Researcher: The target is a phage protein: MVSAKRKAIESLYIGKCIITEYKEVRNEVTKITKHREVSVVTDQPCKLSFERISSVNQSDGAKAVTQAVKLFIAPEIVIKPGSKITVTQNGVTTDYQNSGEPARYSSHQEIMLELFKGWA

The starting antibody Fv, with heavy (HC) and light (LC) chains each numbered sequentially, is: VH: EVQLVESGGGLVQPGGSLRLSCAASGFTFSDYDMNWVRQAPGKGLEWVGEIGYKDLRYTTHYAESVKGRFTISRDDSKNSLYLQMNSLKTEDTAVYYCARFNERVDYAMSGDEAADPWGQGTTVTVSS VL: DIVMTQTPLSLSVTPGQPASISCKSSQSLSPDYGKNYFNWVLQKPGQSPQRLIYEVSKRDSGVPDRFSGSGSGTDFTLKISRVEAEDVGVYYCMQLWDDPTFGQGTKLEIK

Predicted complex (target, then binder):
Amino acid sequence: MVSAKRKAIESLYIGKCIITEYKEVRNEVTKITKHREVSVVTDQPCKLSFERISSVNQSDGAKAVTQAVKLFIAPEIVIKPGSKITVTQNGVTTDYQNSGEPARYSSHQEIMLELFKGWA
Amino acid sequence: EVQLVESGGGLVQPGGSLRLSCAASGFTFSDYDMNWVRQAPGKGLEWVGEIGYKDLRYTTHYAESVKGRFTISRDDSKNSLYLQMNSLKTEDTAVYYCARFNERVDYAMSGDEAADPWGQGTTVTVSS
Amino acid sequence: DIVMTQTPLSLSVTPGQPASISCKSSQSLSPDYGKNYFNWVLQKPGQSPQRLIYEVSKRDSGVPDRFSGSGSGTDFTLKISRVEAEDVGVYYCMQLWDDPTFGQGTKLEIK
């Protein structure tokens, strides 16, 4: 059952995300195990909030962008360490990874993100 | 240390209005949801409403008994929480507390971040 | 709204004797991700309320171990193994699953 508080917070979710794991997958016909990208969550409503964007080394044409990004997402969604979190919001799609433990509430969870750095 | 101090209570006639304030100190006010709770004389605690923090865009929720008459707002630059009470009724007579509730149930927090501070309260009396 | 129902509403206890307070919620406070959004709050005479127990069973700093909380789902219990004079006050159960609501309160007195 979804609480009234959760419904109100979810009304703020204008983004969508895909959560992808890089894991061993066994082909049951060939019996060969390979590492593959596996989308474990798709089309998930969410919200990005930007805590701070570094005011950067912009004037000389080089960019250094620091994204202090917070993800708001349903509390039951599990994001394993090392997952890729692809978020589309306001027409912009960006790959992230979690950068800390989630703050979990009854209505949602808040997860600090950093740009995805590739599979380990 | 974390402190919440309410003010603005007083005597008001039915149908009147009153604005309560809550001054916060000792924590990063803009990072927390804030709540109003009231206690009528000789009665238990009744939640009045909540306002979300800045990343929740200050969304508000109210108890049914006050919905449409009370408005919660905040000014993060002044570390202040407000309760605007309109169309007051005699049953609104109570001590009004501001409170920060720790609604997180994840891993342990310590110190001022883990506390559930309440103010001392401010008394509102609605009477002819 | 989630209704919290406490029993008893009044409790008179001889010092050194145990006490038990029950609280039932109108719906489960145990979501699928394994957390309970349930606290106990104590209001001592002439004071503001203060949290005593959080997440069902975790004692706040300074709360003696004679206080213990238990329960899950819709049924919750606060126990005091040996009541002392300083324990007098009104005990409220409280849920944080949705918009907060409180039980009616249980007044603890010393006989």

Modeller: All structures and binding outcomes here are computed predictions, not measurements.

Researcher: In your view, is HC D55E, in CDR-H2, a gain or a loss for binding?

Modeller: A predicted loss. HC Asp55 forms a salt bridge with target Lys70, hydrogen-bonds to Ser49 and, through its backbone, to Lys47, and rests against Phe72, though the target's like-charged Glu51 is close. With glutamate, the model cannot place the antibody reliably. The charge is unchanged, so the extra length probably spoils a close fit.

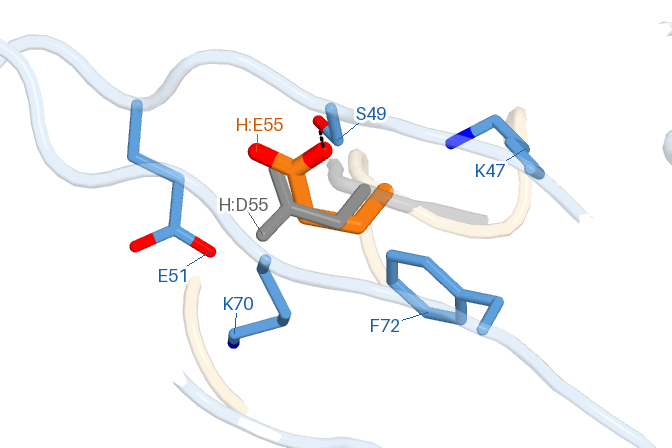
HC D55E, with the old side chain gray, the new one orange, and target Lys47, Ser49, Glu51, Lys70 and Phe72 blue. Each close-up shows one of several predicted models, with close polar atoms joined by dashes; a bond that most other predictions lack is treated as absent in the text.

Researcher: If HC Y53N went into the same loop, would the complex be more or less stable?

Modeller: Less stable, the model suggests. HC Tyr53 hydrogen-bonds to target Lys70 and Glu110 and lies against the latter. The asparagine variant yields no trustworthy arrangement to inspect. Asparagine can also hydrogen-bond, but presumably lacks the reach and surface of the ring.

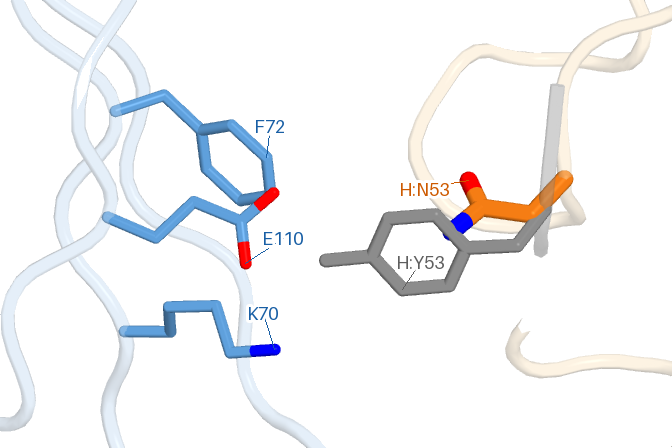
HC Y53N beside target Lys70, Phe72 and Glu110.

Researcher: LC Y37M, in CDR-L1: keep or toss, binding-wise?

Modeller: Keep; predicted binding improves, making this the incumbent, our best design so far. LC Tyr37 leans on target Tyr105 and Ser106, whereas methionine has no lasting contact with the target. Meanwhile HC Val105, in CDR-H3, gains packing against target Arg104 and Tyr105. Replacing a rigid ring with a flexible side chain may let that loop settle closer.

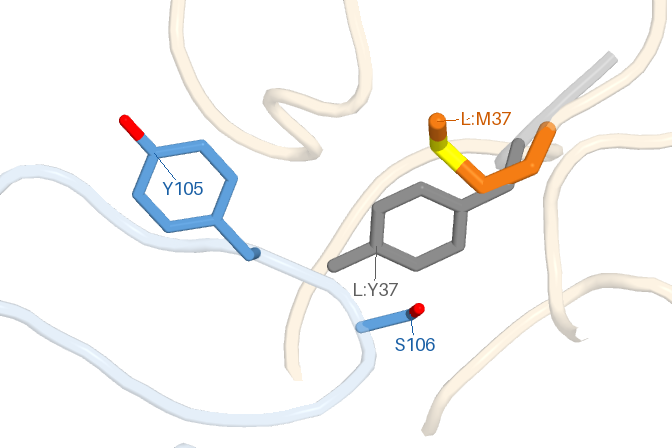
LC Y37M with target Tyr105 and Ser106.

Researcher: Does pairing HC E50W in CDR-H2 with HC E103D in CDR-H3 improve binding, or is it a liability?

Modeller: It improves modelled binding, and both substitutions join the incumbent. Each original glutamate forms a salt bridge with Lys5, on a target helix. HC Trp50 trades its bridge for packing against that lysine, while HC Asp103 keeps the bridge and adds contact with target Tyr105. Elsewhere, HC Leu56 picks up target Leu12, and HC His61 loses target Lys5. A ring along the lysine's hydrocarbon stem and an acid at its tip plausibly suit it, but this trial cannot apportion the credit.

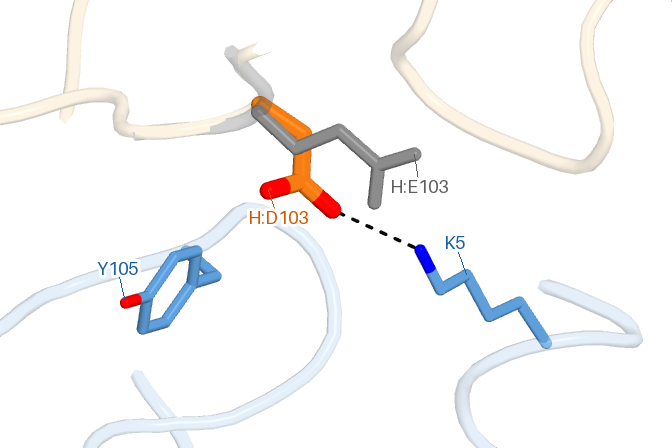
HC E103D with target Lys5 and Tyr105.

Researcher: Would you call LC W97K, in CDR-L3, a gain or a loss?

Modeller: Seemingly a loss, going by the prediction. The backbone of LC Trp97 hydrogen-bonds to target Ser106. Lysine loses that bond and only grazes target Ser3 and Ser106. A side chain can influence where its backbone sits, and a charged one may draw this segment toward solvent.

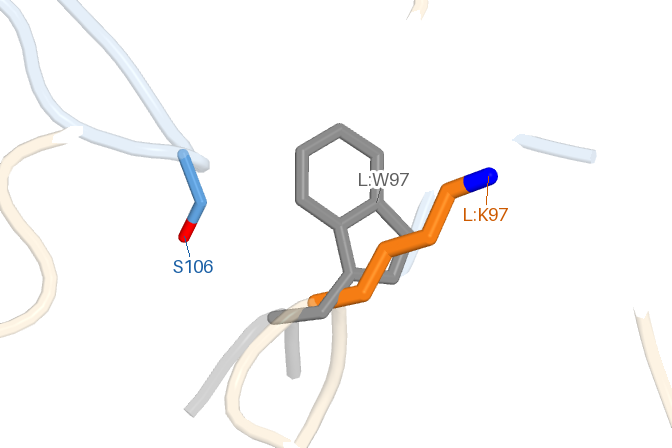
LC W97K beside target Ser106.

Researcher: With LC D99F in that loop, would the complex be more or less stable?

Modeller: Far more stable, as computed, so this becomes the incumbent. LC Asp99 only brushes target Ala4 and Lys5, but phenylalanine sits against Ala4, Lys5 and Ala8. The alanines and the lysine's stem offer a largely nonpolar helix face, which a broad ring probably covers much better than a small acid that prefers water.

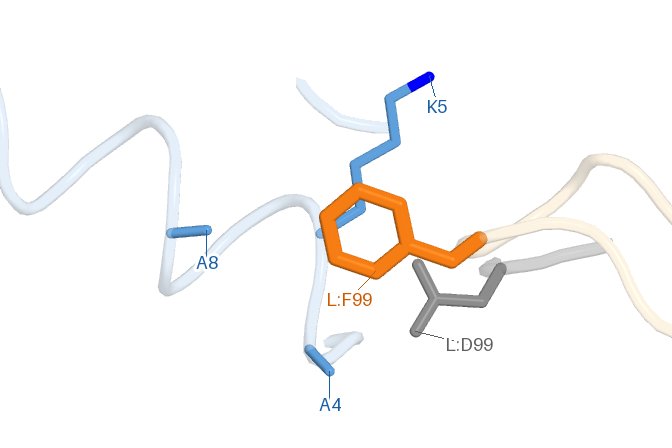
LC D99F with target Ala4, Lys5 and Ala8.

Researcher: LC Q27L in CDR-L1, together with LC F99I: keep or toss?

Modeller: Toss; predicted binding worsens greatly. In the incumbent, LC Gln27 hardly reaches target Met1, while LC Phe99 covers target Ala4, Lys5 and Ala8. The variant has no dependable binding geometry, so its contacts are unknown. I suspect that branched isoleucine cannot replace the flat ring, but neither substitution is tested alone, and the leucine may contribute.

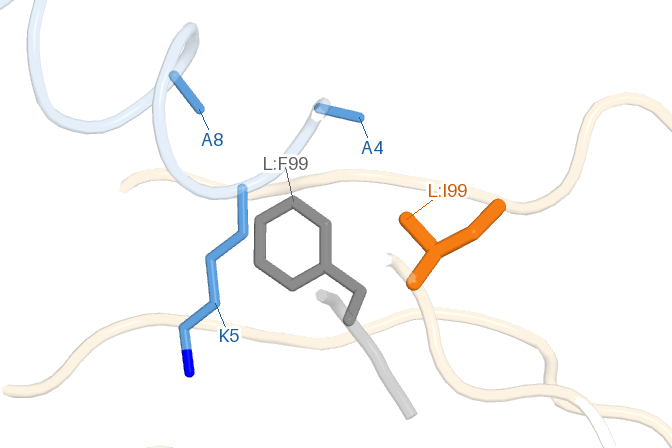
LC F99I with target Ala4, Lys5 and Ala8.

Researcher: Does LC Y33A, in CDR-L1, improve binding, or is it a liability?

Modeller: Neither; it is about neutral in the model, and the incumbent stays. LC Tyr33 hydrogen-bonds to target Arg6 and rests on Pro75 and Glu76, in a target loop. Alanine holds no persistent contact, which suggests those interactions add little overall.

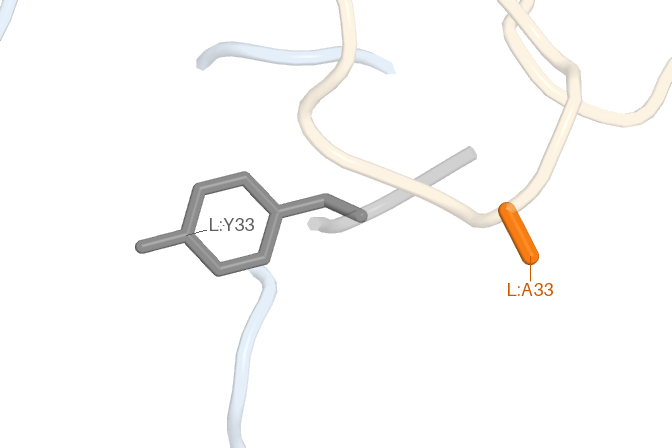
LC Y33A, with the old binder laid onto the new pose and no target residue near enough to draw.

Researcher: Is HC Y53D a gain or a loss, in your view?

Modeller: A computed loss. The tyrosine's hydrogen bonds to target Lys70 and Glu110 disappear along with its packing, and aspartate puts a negative charge near Glu110. HC Arg57 also loses contact with target Lys47. Repulsion may add to the cost of removing the ring.

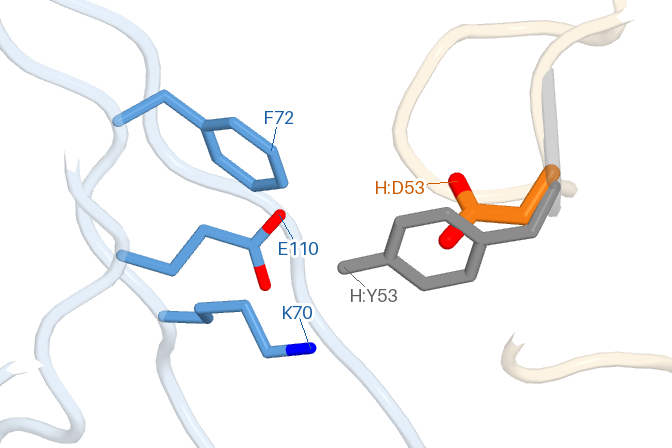
HC Y53D beside target Lys70, Phe72 and Glu110.

Researcher: If LC Y33R went in, would the complex be more or less stable?

Modeller: About equally stable, by prediction, so it is not adopted. Arginine gives up the tyrosine's contacts for a hydrogen bond to the backbone of target Pro75, and comes near the like-charged target Arg104. These effects may offset one another, or the position may simply matter little.

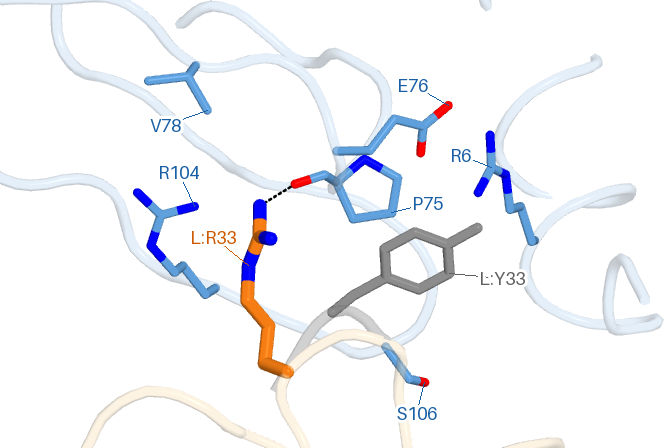
LC Y33R among target Arg6, Pro75, Glu76, Val78, Arg104 and Ser106.

Researcher: HC Y53A: keep or toss, binding-wise?

Modeller: Toss; binding is expected to worsen. Where tyrosine engages target Lys70 and Glu110, alanine makes no stable contact. It brings no charge, so repulsion cannot be the whole explanation at this position. Asparagine, aspartate and alanine all fall short, pointing to a need for tyrosine's long reach, ring and hydroxyl, or some combination of them.

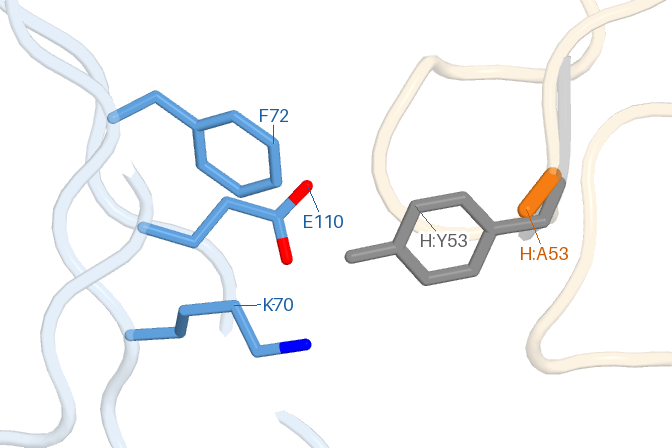
HC Y53A with target Lys70, Phe72 and Glu110.

Researcher: Does LC W97L help binding, or is it a liability?

Modeller: Neither; modelled binding is about the same, and the incumbent keeps tryptophan. Leucine drops the ring's packing against target Ser3 but preserves the backbone hydrogen bond to Ser106, while HC Thr59 gains contact with target Leu12. Set beside the lysine result, this suggests that a sizeable nonpolar side chain is enough to hold the backbone in place.

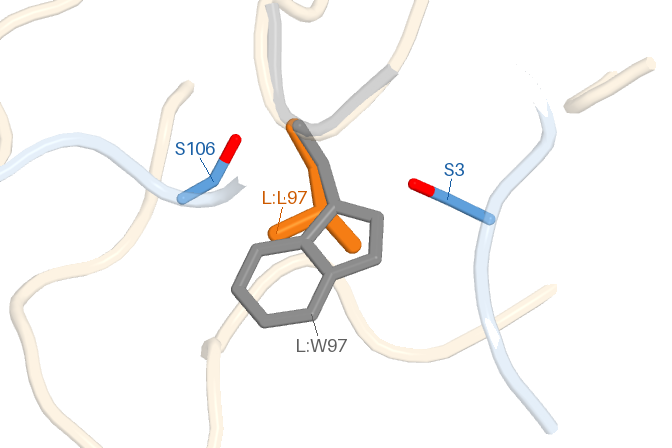
LC W97L beside target Ser3 and Ser106.

Researcher: Would you judge LC Y33K a gain or a loss?

Modeller: Seemingly neither; the prediction is a wash, and tyrosine stays. Lysine gives up the contacts with target Arg6, Pro75 and Glu76 and merely skims Val78. With alanine, arginine and lysine all tolerated, this position appears peripheral.

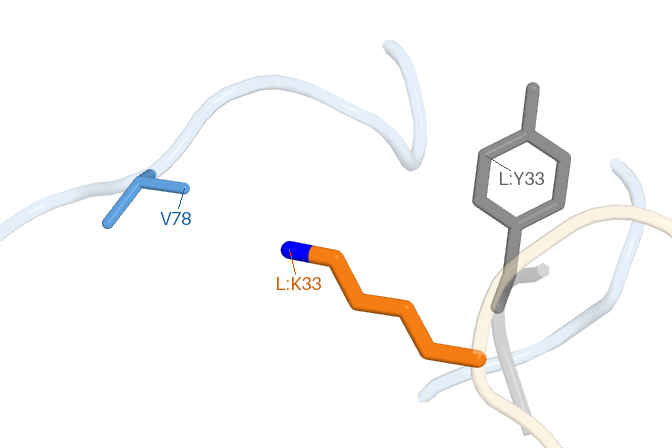
LC Y33K near target Val78, with the old binder laid onto the new pose.

Researcher: If HC D106E went into CDR-H3, would the complex be more or less stable?

Modeller: About equally stable in the model, so the incumbent stands. HC Asp106 lies against target Ala103 and Arg104 and hydrogen-bonds to the Arg104 backbone. Glutamate still packs against that arginine and forms a salt bridge with it, but loses the backbone bond and the Ala103 contact. HC Thr59 also gains target Leu12. It looks like an even exchange.

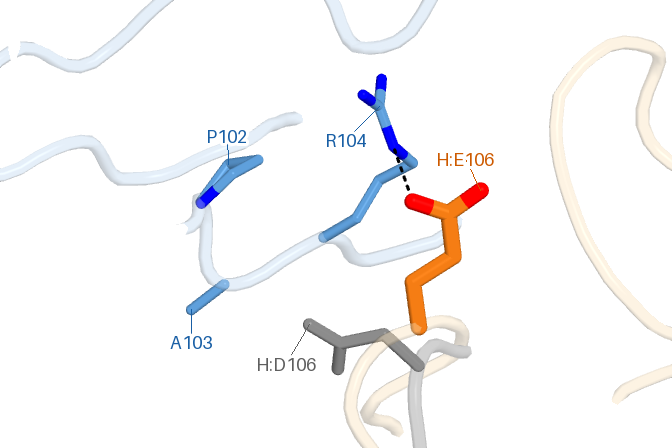
HC D106E with target Pro102, Ala103 and Arg104.

Researcher: Which design comes out best overall?

Modeller: The one carrying HC E50W, HC E103D, LC Y37M and LC D99F. It is predicted to bind far better than the start, with a confidently modelled interface: VH: EVQLVESGGGLVQPGGSLRLSCAASGFTFSDYDMNWVRQAPGKGLEWVGWIGYKDLRYTTHYAESVKGRFTISRDDSKNSLYLQMNSLKTEDTAVYYCARFNDRVDYAMSGDEAADPWGQGTTVTVSS VL: DIVMTQTPLSLSVTPGQPASISCKSSQSLSPDYGKNMFNWVLQKPGQSPQRLIYEVSKRDSGVPDRFSGSGSGTDFTLKISRVEAEDVGVYYCMQLWDFPTFGQGTKLEIK

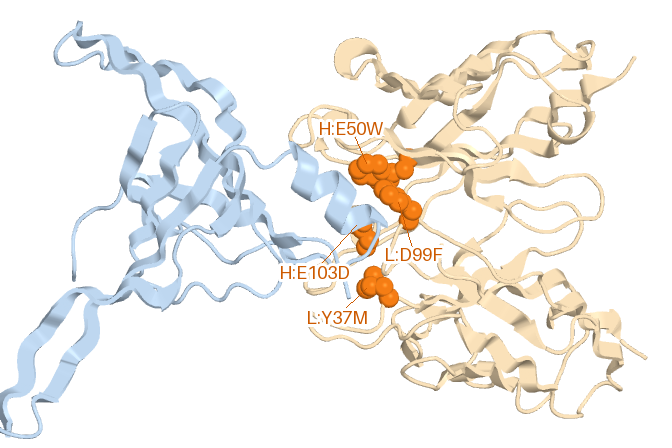
The whole final complex, with the target pale blue, the binder pale orange, and side chains that differ from the start as orange spheres.

Researcher: What does this target want from a binder?

Modeller: On the target helix bearing Ala4, Lys5 and Ala8, the predictions favor aromatic cover, most clearly from LC Phe99. They also favor HC Trp50 and HC Asp103 as a pair, giving target Lys5 both a ring and a countercharge.

Around target Lys70, they favor tyrosine at HC 53 and a short acid at HC 55. Nearby, nonpolar HC Leu56 meets target Ile9, Leu12 and Phe72, while HC Arg104 and Val105 lie along the target strand from Ala103 to Tyr105, with the valine pairing backbone to backbone. Those binder positions are untested by substitution.

Methionine is preferred to tyrosine at LC 37. Tryptophan or leucine at LC 97 maintains the backbone bond to target Ser106, either acid serves at HC 106, and LC 33 is permissive despite its contacts.

The predictions argue against lengthening HC Asp55, shrinking HC Tyr53, placing lysine at LC 97, or combining LC Q27L with LC F99I.